# Side-chain substitutions in a minibinder against UPF0201 protein Mpt1_c12220

The target was the archaeal UPF0201 protein Mpt1_c12220.

Target sequence: MVSVQITCPVYPSEDPEKVKDAILNIFPGASLETDDRWIRGEADTDKFYKLIRKQKILDSTRSMMFKGARGGRITLHLNKQVAVVGKISFTEPRTILGTITVTIECDDPEVLIDSIAPRTVDGEEV

Starting binder sequence: MRRRRRRRRYGAAALRALEEGRREFLKALRALLDIIADEETSPETKRLAIEAIRELIGLYREFVRELQ

Backbone model:
């Protein structure tokens, strides 16, 4: 069983609706609520899966997923300004610009990572 | 006994935060500029990327201001 949670801060200079739209560009099925300058919700990985292939960032995604794995949880951080244009850009966990935080809970992170972001050779899935 | 550090009580930590912030800003800016330069990017997406750059600059200026 895989569950995906989204959290993202909305800074005073940001429009909450634009931040939601940026998240929906990557996670279009997400159910998002805004609460006191934070957006939170549940999502799936369907479009995320497709975008990392289209952008040819499987190796980077795999590396980030392993780096963010703790027990049965994988945490990823995406730049929300780049998400505005429907693209994925990973950022550091402690970003000062605010990020889309994606928390994936699963039984076996290695199996899930291999499923979403398998190893590649010269950009080809193996 | 007097405080020696009137405006810089966070020296090395503040410098690291500034370095990290600059790196994150430039990475995001480069990604958005690459999108604008890409011939396959639609005019609507280019407009959104330009607006995203404006927002990014605003956030970065606020971050730098708060470290002073």
């Amino acid at each position: 069983m895989v569950s995906v949670q989204i959290t993202c801060p909305v800074y005073p200079s940001e429009d909450p609706e634009k931040v939601k739209d940026a998240i929906l560009n990557i996670f279009p099925g997400a159910s998002l609520e805004t609460d006191d300058r934070w957006i939170r919700g549940e999502a799936d990985t369907d479009k995320f899966y497709k975008l990392i292939r289209k952008q040819k960032i499987l190796d980077s995604t795999r590396s980030m997923m392993f780096k963010g794995a703790r027990g049965g949880r994988i945490t990823l951080h995406l730049n929300k300004q780049v998400a505005v244009v429907g693209k994925i850009s990973f950022t550091e966990p402690r970003t000062i610009l605010g990020t889309i935080t994606v928390t994936i809970e699963c039984d076996d992170p290695e199996v899930l990572i291999d499923s979403i972001a398998p190893r590649t050779v010269d950009g080809e899935e193996v | 006994m007097r405080r020696r550090r009137r405006r810089r009580r966070y020296g090395a930590a503040a410098l690291r935060a500034l370095e990290e912030g600059r790196r994150e800003f430039l990475k995001a800016l480069r990604a958005l500029l690459d999108i604008i330069a890409d011939e396959e990017t639609s005019p609507e997406t280019k407009r959104l990327a330009i607006e995203a750059i404006r927002e990014l600059i605003g956030l970065y200026r606020e971050f730098v201001r708060e470290l002073q």

All structures and effects on binding described here were computed, not measured.

## 1. Phe25 to Trp

The first candidate replaced Phe25, in the binder's first helix, with Trp. Phe25 only grazed target Leu97. In the predictions, this variant seemed to bind less strongly than the parent (the best design so far, here the starting binder). It could not be placed reliably on the target. The larger indole ring may have been hard to accommodate, although no contacts were available to show this.

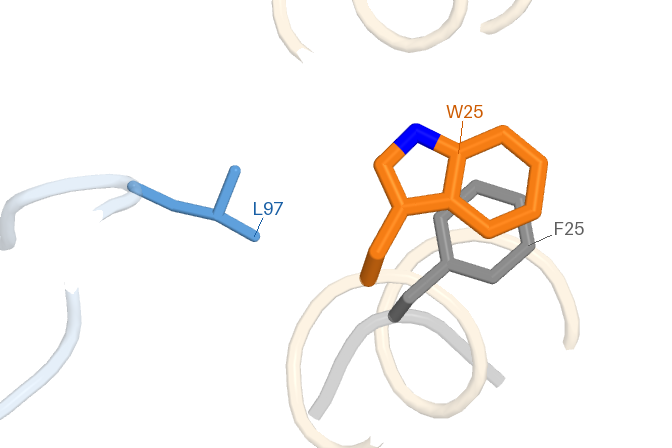
Binder Phe25 to Trp near target Leu97, with the old side chain in gray, the new one in orange and target residues in blue. These views use one predicted model apiece and draw its polar contacts as dashes; the text goes by what most predictions agree on, which may be fewer bonds.

## 2. Glu20 to Asp, Ala52 to Leu and Leu56 to Tyr

In the binder's first helix, Glu20 lightly touched target Arg94. In the second, Ala52 rested against target Gln81 and Val84, and Leu56 against Gln81. Together, the substitutions weakened predicted affinity, and the parent was kept. No dependable binding arrangement emerged. Enlarging two residues that already lay against the same target helix may have crowded it, but the three changes could not be separated.

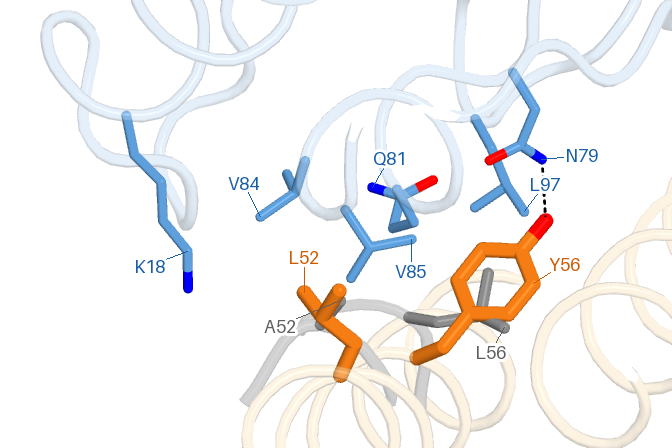
Binder Ala52 to Leu and Leu56 to Tyr, with target residues including Gln81 and Val84.

## 3. Ala28 to Thr

Ala28, in the binder's first helix, made only glancing contact with target Asn79 and Val82. With Thr in its place, the predicted binding outlook was strongly positive, and this candidate became the parent.

Thr28 formed a hydrogen bond to target Asn79 and packed against Gln81. In the binder's second helix, Glu55 gained a salt bridge to target Lys18, and Glu62 a hydrogen bond to target Ser13. A compact side chain with a hydroxyl group probably suited the nearby amides and may have settled both helices onto the target.

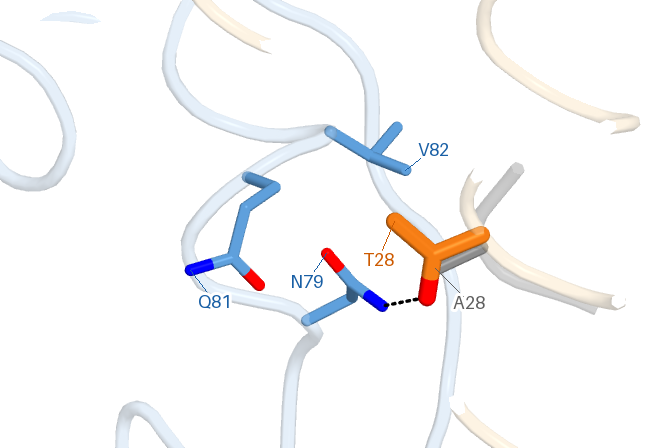
Binder Ala28 to Thr, with target Asn79, Gln81 and Val82.

## 4. Thr28 to Leu, Leu59 to Asp and Glu62 to His

Binder Thr28 engaged target Asn79 and Gln81. In the second helix, Leu59 lay against target Tyr11 and Glu14, and Glu62 was hydrogen-bonded to target Ser13. Following these substitutions, the target was predicted to be bound far worse than by the parent, which was retained. The binder's placement became uncertain. Leu28 could not supply a side-chain hydrogen bond, and Asp59 would have brought negative charge toward target Glu14; either, or the change at position 62, could have contributed.

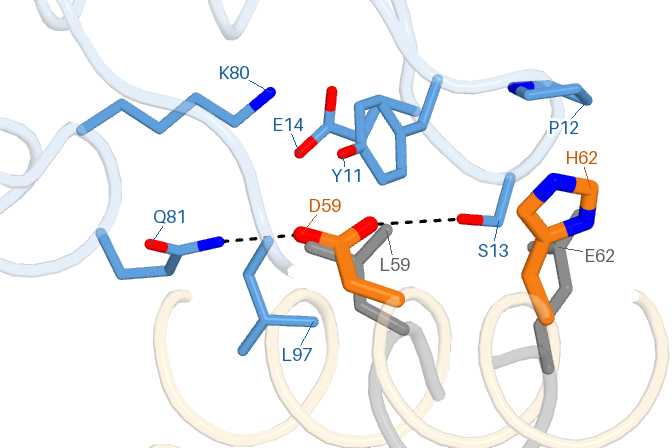
Binder Leu59 to Asp and Glu62 to His, with target residues including Tyr11, Ser13 and Glu14.

## 5. Tyr60 to Phe

Tyr60, in the binder's second helix, brushed target Leu97. Replacing it with Phe was expected to make binding essentially no different, and the parent stayed in place. Phe60 kept the same marginal contact, suggesting that the tyrosine hydroxyl contributed little to the interface.

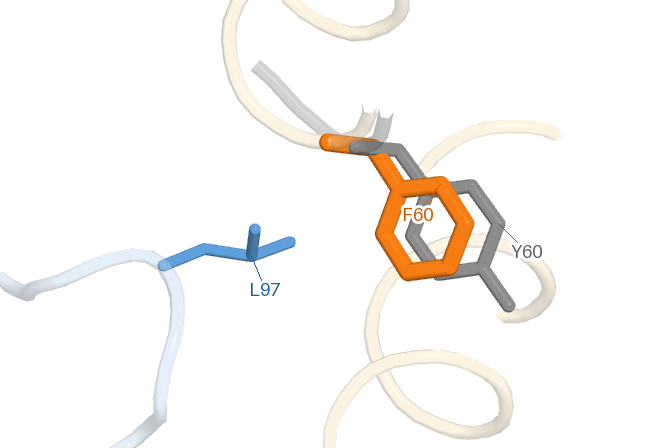
Binder Tyr60 to Phe, with target Leu97.

## 6. Ala31 to Met, Glu51 to Arg and Ala52 to Pro

Ala31, in the binder's first helix, scarcely reached target Val82. In the second helix, Glu51 formed a salt bridge with target Lys18, and Ala52 sat against target Val84. The modelled variant seemed to bind far less strongly than the parent and was set aside.

Met31 packed against target Val82 and Ser89, and Pro52 against Gln81 and Val84. Arg51, however, lay against target Lys18, bringing positive charges together, and the links from binder Glu55 to Lys18 and Glu62 to Ser13 disappeared. Charge repulsion and distortion of the helix by proline were both plausible causes.

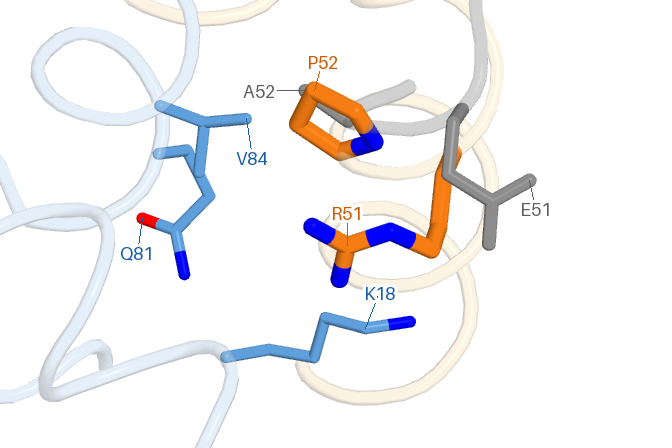
Binder Glu51 to Arg and Ala52 to Pro, with target Lys18, Gln81 and Val84.

## 7. Leu48 to Tyr

Leu48, early in the binder's second helix, lightly touched target Val84 and Val85. Substitution with Tyr weakened predicted affinity and was not kept. Tyr48 only grazed Val85, although binder Tyr60 gained packing against target Ile96. An aliphatic side chain may have fitted beside the valines better than a large ring with a polar tip.

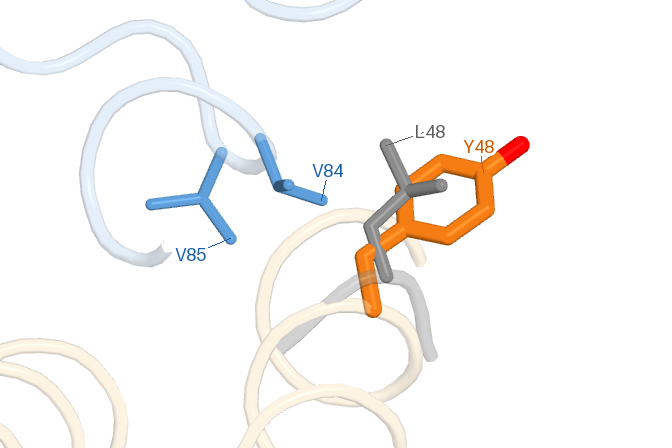
Binder Leu48 to Tyr, with target Val84 and Val85.

## 8. Leu59 to Ile

Binder Leu59 packed against Tyr11 and Glu14 in a target loop. For Ile at this position, the predicted binding outlook was roughly neutral, and the parent was unchanged.

Ile59 preserved both contacts, reached target Leu97 and formed a hydrogen bond to target Ser13 through its backbone. Meanwhile, binder Glu62 lost its bond to Ser13, and binder Glu55 came close to the like-charged target Glu14. These gains and losses may have cancelled, with either hydrophobic isomer filling the site adequately.

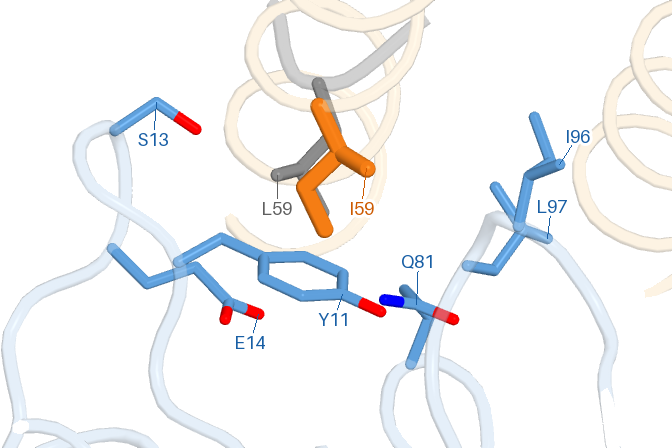
Binder Leu59 to Ile, with target residues including Tyr11, Ser13, Glu14 and Leu97.

## 9. Ala31 to Phe, Leu56 to Arg and Leu59 to Pro

Binder Ala31 brushed target Val82, while Leu56 rested on target Gln81 and Leu59 on target Tyr11 and Glu14. Following these substitutions, the target was expected to be bound worse than by the parent, so none was carried forward.

Phe31 packed against target Val82, Lys87 and Ser89, Arg56 stayed on Gln81, and binder Tyr60 gained contact with target Ile96. Pro59 met target Leu97 in place of Tyr11 and Glu14. Binder Glu24 stopped packing against Leu97, and Glu62 lost its bond to target Ser13. A proline within the helix may have loosened the hold on the Tyr11 loop, though its effect was not isolated.

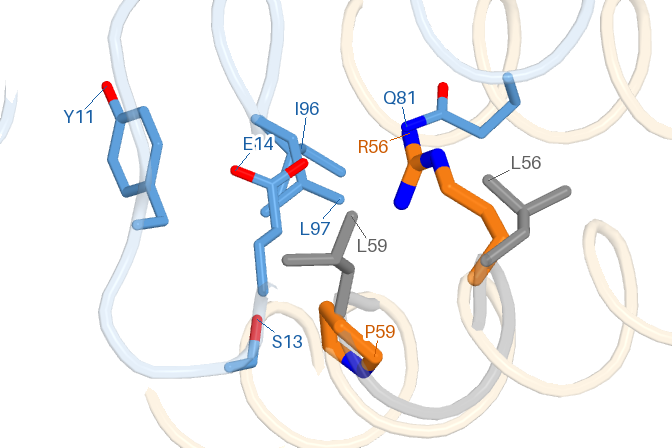
Binder Leu56 to Arg and Leu59 to Pro, with target residues including Tyr11, Glu14, Gln81 and Leu97.

## 10. Ala17 to Ser, Gly21 to Ser and Phe63 to Tyr

All three binder positions faced target Ile96: Ala17 and Gly21 grazed it from the first helix, and Phe63 packed against it from the second. Adding these substitutions was predicted to make binding weaker, and the parent was retained.

Ser21 and Tyr63 both packed against Ile96, whereas Ser17 made no lasting contact. Binder Glu24 gained a hydrogen bond to target Thr91, but Glu62 lost its bond to target Ser13. Surrounding a hydrophobic side chain with hydroxyl groups may have been unfavorable.

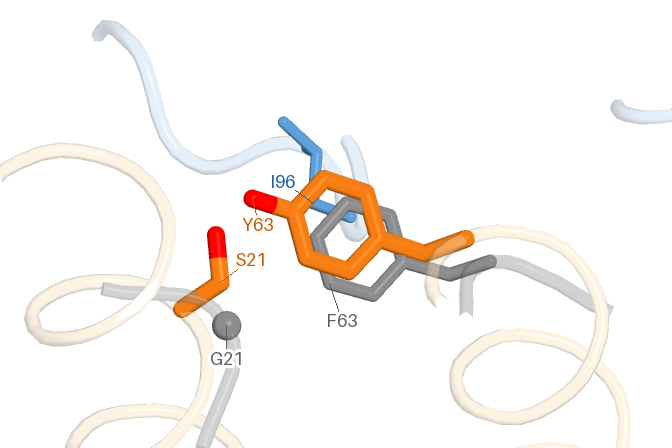
Binder Gly21 to Ser and Phe63 to Tyr, with target Ile96.

## 11. Ala49 to Asp, Leu59 to Glu and Phe63 to Trp

Along the binder's second helix, Ala49 lightly touched target Val85, Leu59 lay on target Tyr11 and Glu14, and Phe63 on target Ile96. This variant seemed, by prediction, to bind far less strongly than the parent and was dropped. No reliable complex was obtained. Possible causes included a charge beside the nonpolar Val85, repulsion between binder Glu59 and target Glu14, and excess bulk at Ile96.

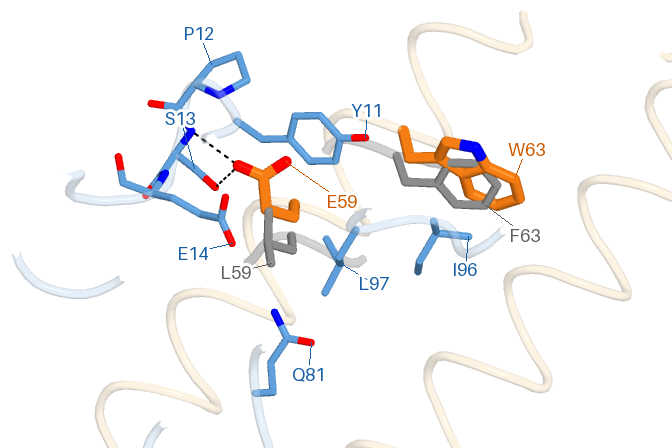
Binder Leu59 to Glu and Phe63 to Trp, with target residues including Tyr11, Glu14 and Ile96.

## 12. Glu55 to Tyr

Glu55, in the binder's second helix, formed a salt bridge with target Lys18. Substitution with Tyr left predicted affinity about as it was, and the parent was kept. Tyr55 formed a hydrogen bond to target Glu14 and packed against Glu14, Gln81 and Val84. These contacts probably compensated for the lost ion pair.

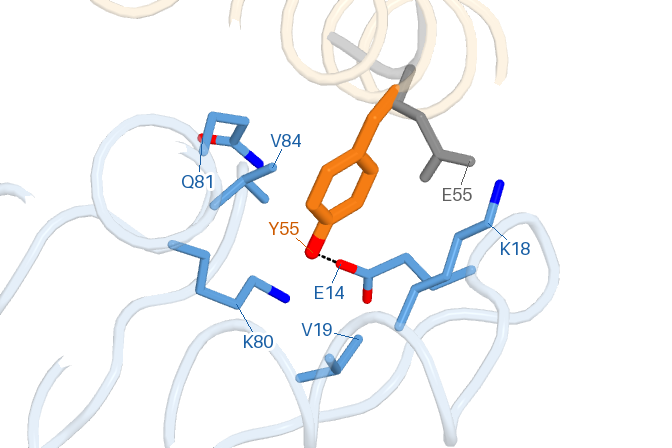
Binder Glu55 to Tyr, with target residues including Glu14, Lys18, Gln81 and Val84.

## 13. Ala49 to Leu

Binder Ala49 made only marginal contact with target Val85. With Leu in its place, the predicted binding outlook was negative, and the substitution was not adopted. Leu49 packed against Val85, and binder Leu32 gained contact with target Gln81. The added packing did not explain the decline; the position may simply have favored a small residue.

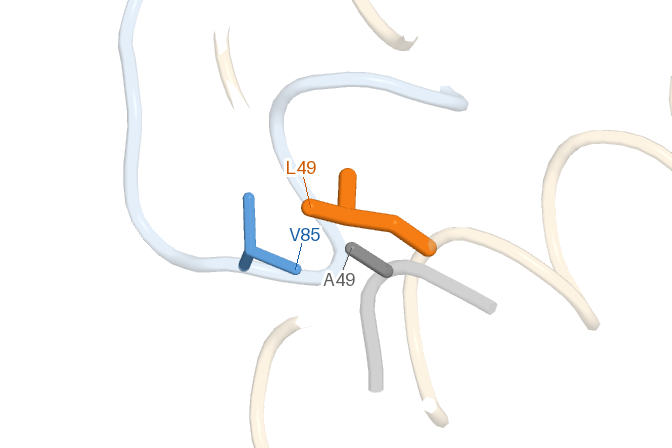
Binder Ala49 to Leu, with target Val85.

## 14. Leu48 to Gln

Binder Leu48, which grazed target Val84 and Val85, was replaced with Gln. Following this change, the target was predicted to be bound worse than by the parent, which was retained. Gln48 kept the same light contacts, and binder Leu32 gained packing against target Gln81. Taken with the Tyr variant, this suggested that the valines favored a wholly nonpolar neighbor.

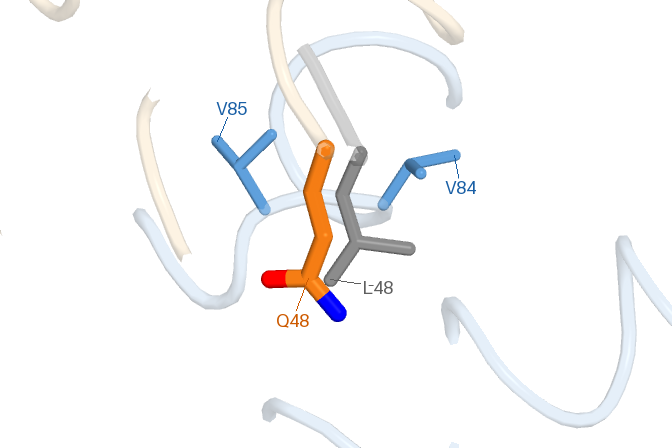
Binder Leu48 to Gln, with target Val84 and Val85.

## 15. Gly21 to Ala, Leu59 to Ser and Val64 to Arg

Binder Gly21 brushed target Ile96, Leu59 rested on target Tyr11 and Glu14, and Val64, late in the second helix, had no consistent target contact. Adding these substitutions was expected to make binding much weaker, and they were discarded. The binder's position on the target was unresolved. Loss of hydrophobic bulk at position 59 would fit the earlier Asp and Glu variants, although each of these also carried other changes.

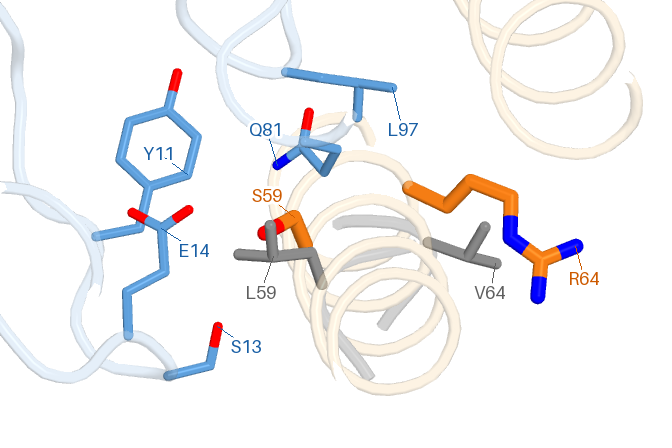
Binder Leu59 to Ser and Val64 to Arg, with target residues including Tyr11 and Glu14.

## 16. Glu24 to Leu

Glu24, in the binder's first helix, packed against target Thr95 and Leu97 and formed hydrogen bonds to the backbone of Ile96 and Leu97. In the predictions, the Leu variant seemed to bind far less strongly than the parent and was not kept. Leu24 preserved the packing but lost the hydrogen bonds. Despite its hydrophobic side chains, this target loop apparently needed a polar partner for its exposed backbone.

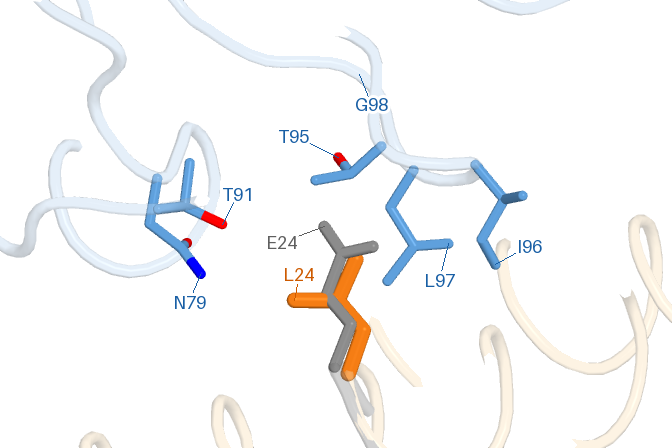
Binder Glu24 to Leu, with target residues including Thr95, Ile96 and Leu97.

## 17. Tyr10 to Phe, Ala17 to Met and Glu20 to Gln

In the parent's first helix, Tyr10 and Glu20 made no lasting target contact, and Ala17 grazed target Ile96. Together, the substitutions greatly improved predicted affinity, and all three were carried forward.

Phe10 still lacked a steady contact, and Met17 only brushed Ile96. Gln20 formed a hydrogen bond to the backbone of target Arg94 and packed against Ile96. Unlike a carboxylate, its amide could donate a hydrogen bond to a backbone carbonyl. This offered a plausible explanation, but no variant separated it from the other two changes.

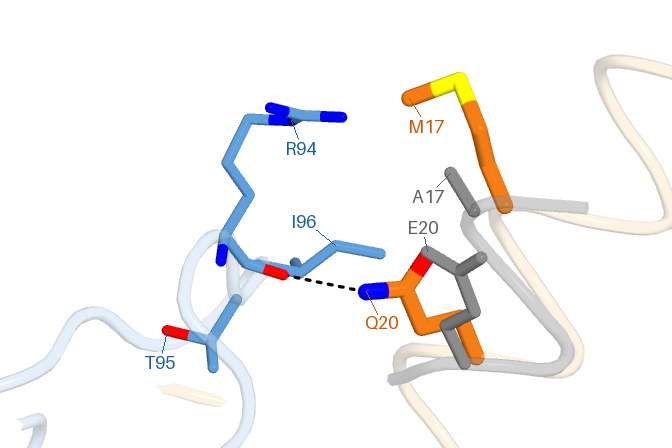
Binder Ala17 to Met and Glu20 to Gln, with target Arg94, Thr95 and Ile96.

## Final design and target preferences

Candidate 17 was the best design overall, combining Ala28 to Thr with Tyr10 to Phe, Ala17 to Met and Glu20 to Gln. Its interface was modelled with confidence, and it was predicted to bind far better than the starting binder.

Final binder sequence: MRRRRRRRRFGAAALRMLEQGRREFLKTLRALLDIIADEETSPETKRLAIEAIRELIGLYREFVRELQ

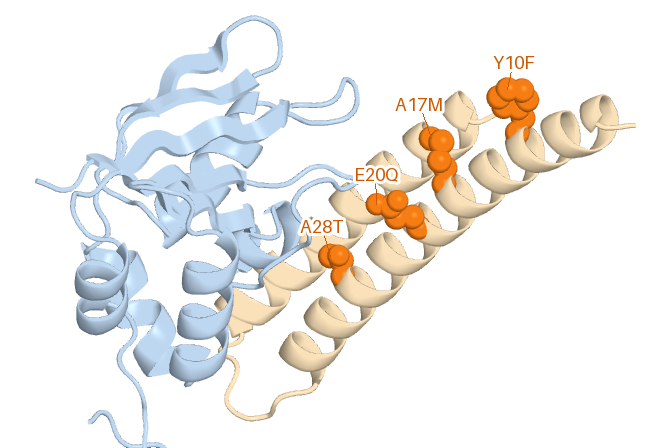
The final complex, with the target in pale blue, the binder in pale orange and side chains that differ from the start as orange spheres.

On the binder's first helix, the predictions favored polar side chains with specific hydrogen-bond partners. Glu24 engaged the backbone of target Ile96 and Leu97, and Thr28 engaged target Asn79; single substitutions supported both. Gln20, bonded to the backbone of target Arg94, was favored as part of a group. Binder Ile35 added packing against target Lys87.

On the second helix, the predictions favored nonpolar packing: Leu48 on target Val85, a small Ala52 on Val84, Leu56 on Gln81, Leu or Ile at position 59 on Tyr11, Glu14 and Leu97, and Phe63 on Ile96. Binder Glu51 and Glu55 paired with target Lys18, although Tyr served about equally at position 55, and Glu62 was hydrogen-bonded to target Ser13.

The predictions disfavored the binder substitutions Glu24 to Leu, Phe25 to Trp, Ala49 to Leu and Leu48 to Tyr or Gln. Less certainly, because the changes came in groups, they argued against polar or acidic residues at position 59, positive charge facing target Lys18, added hydroxyl groups around target Ile96 and proline within the second helix.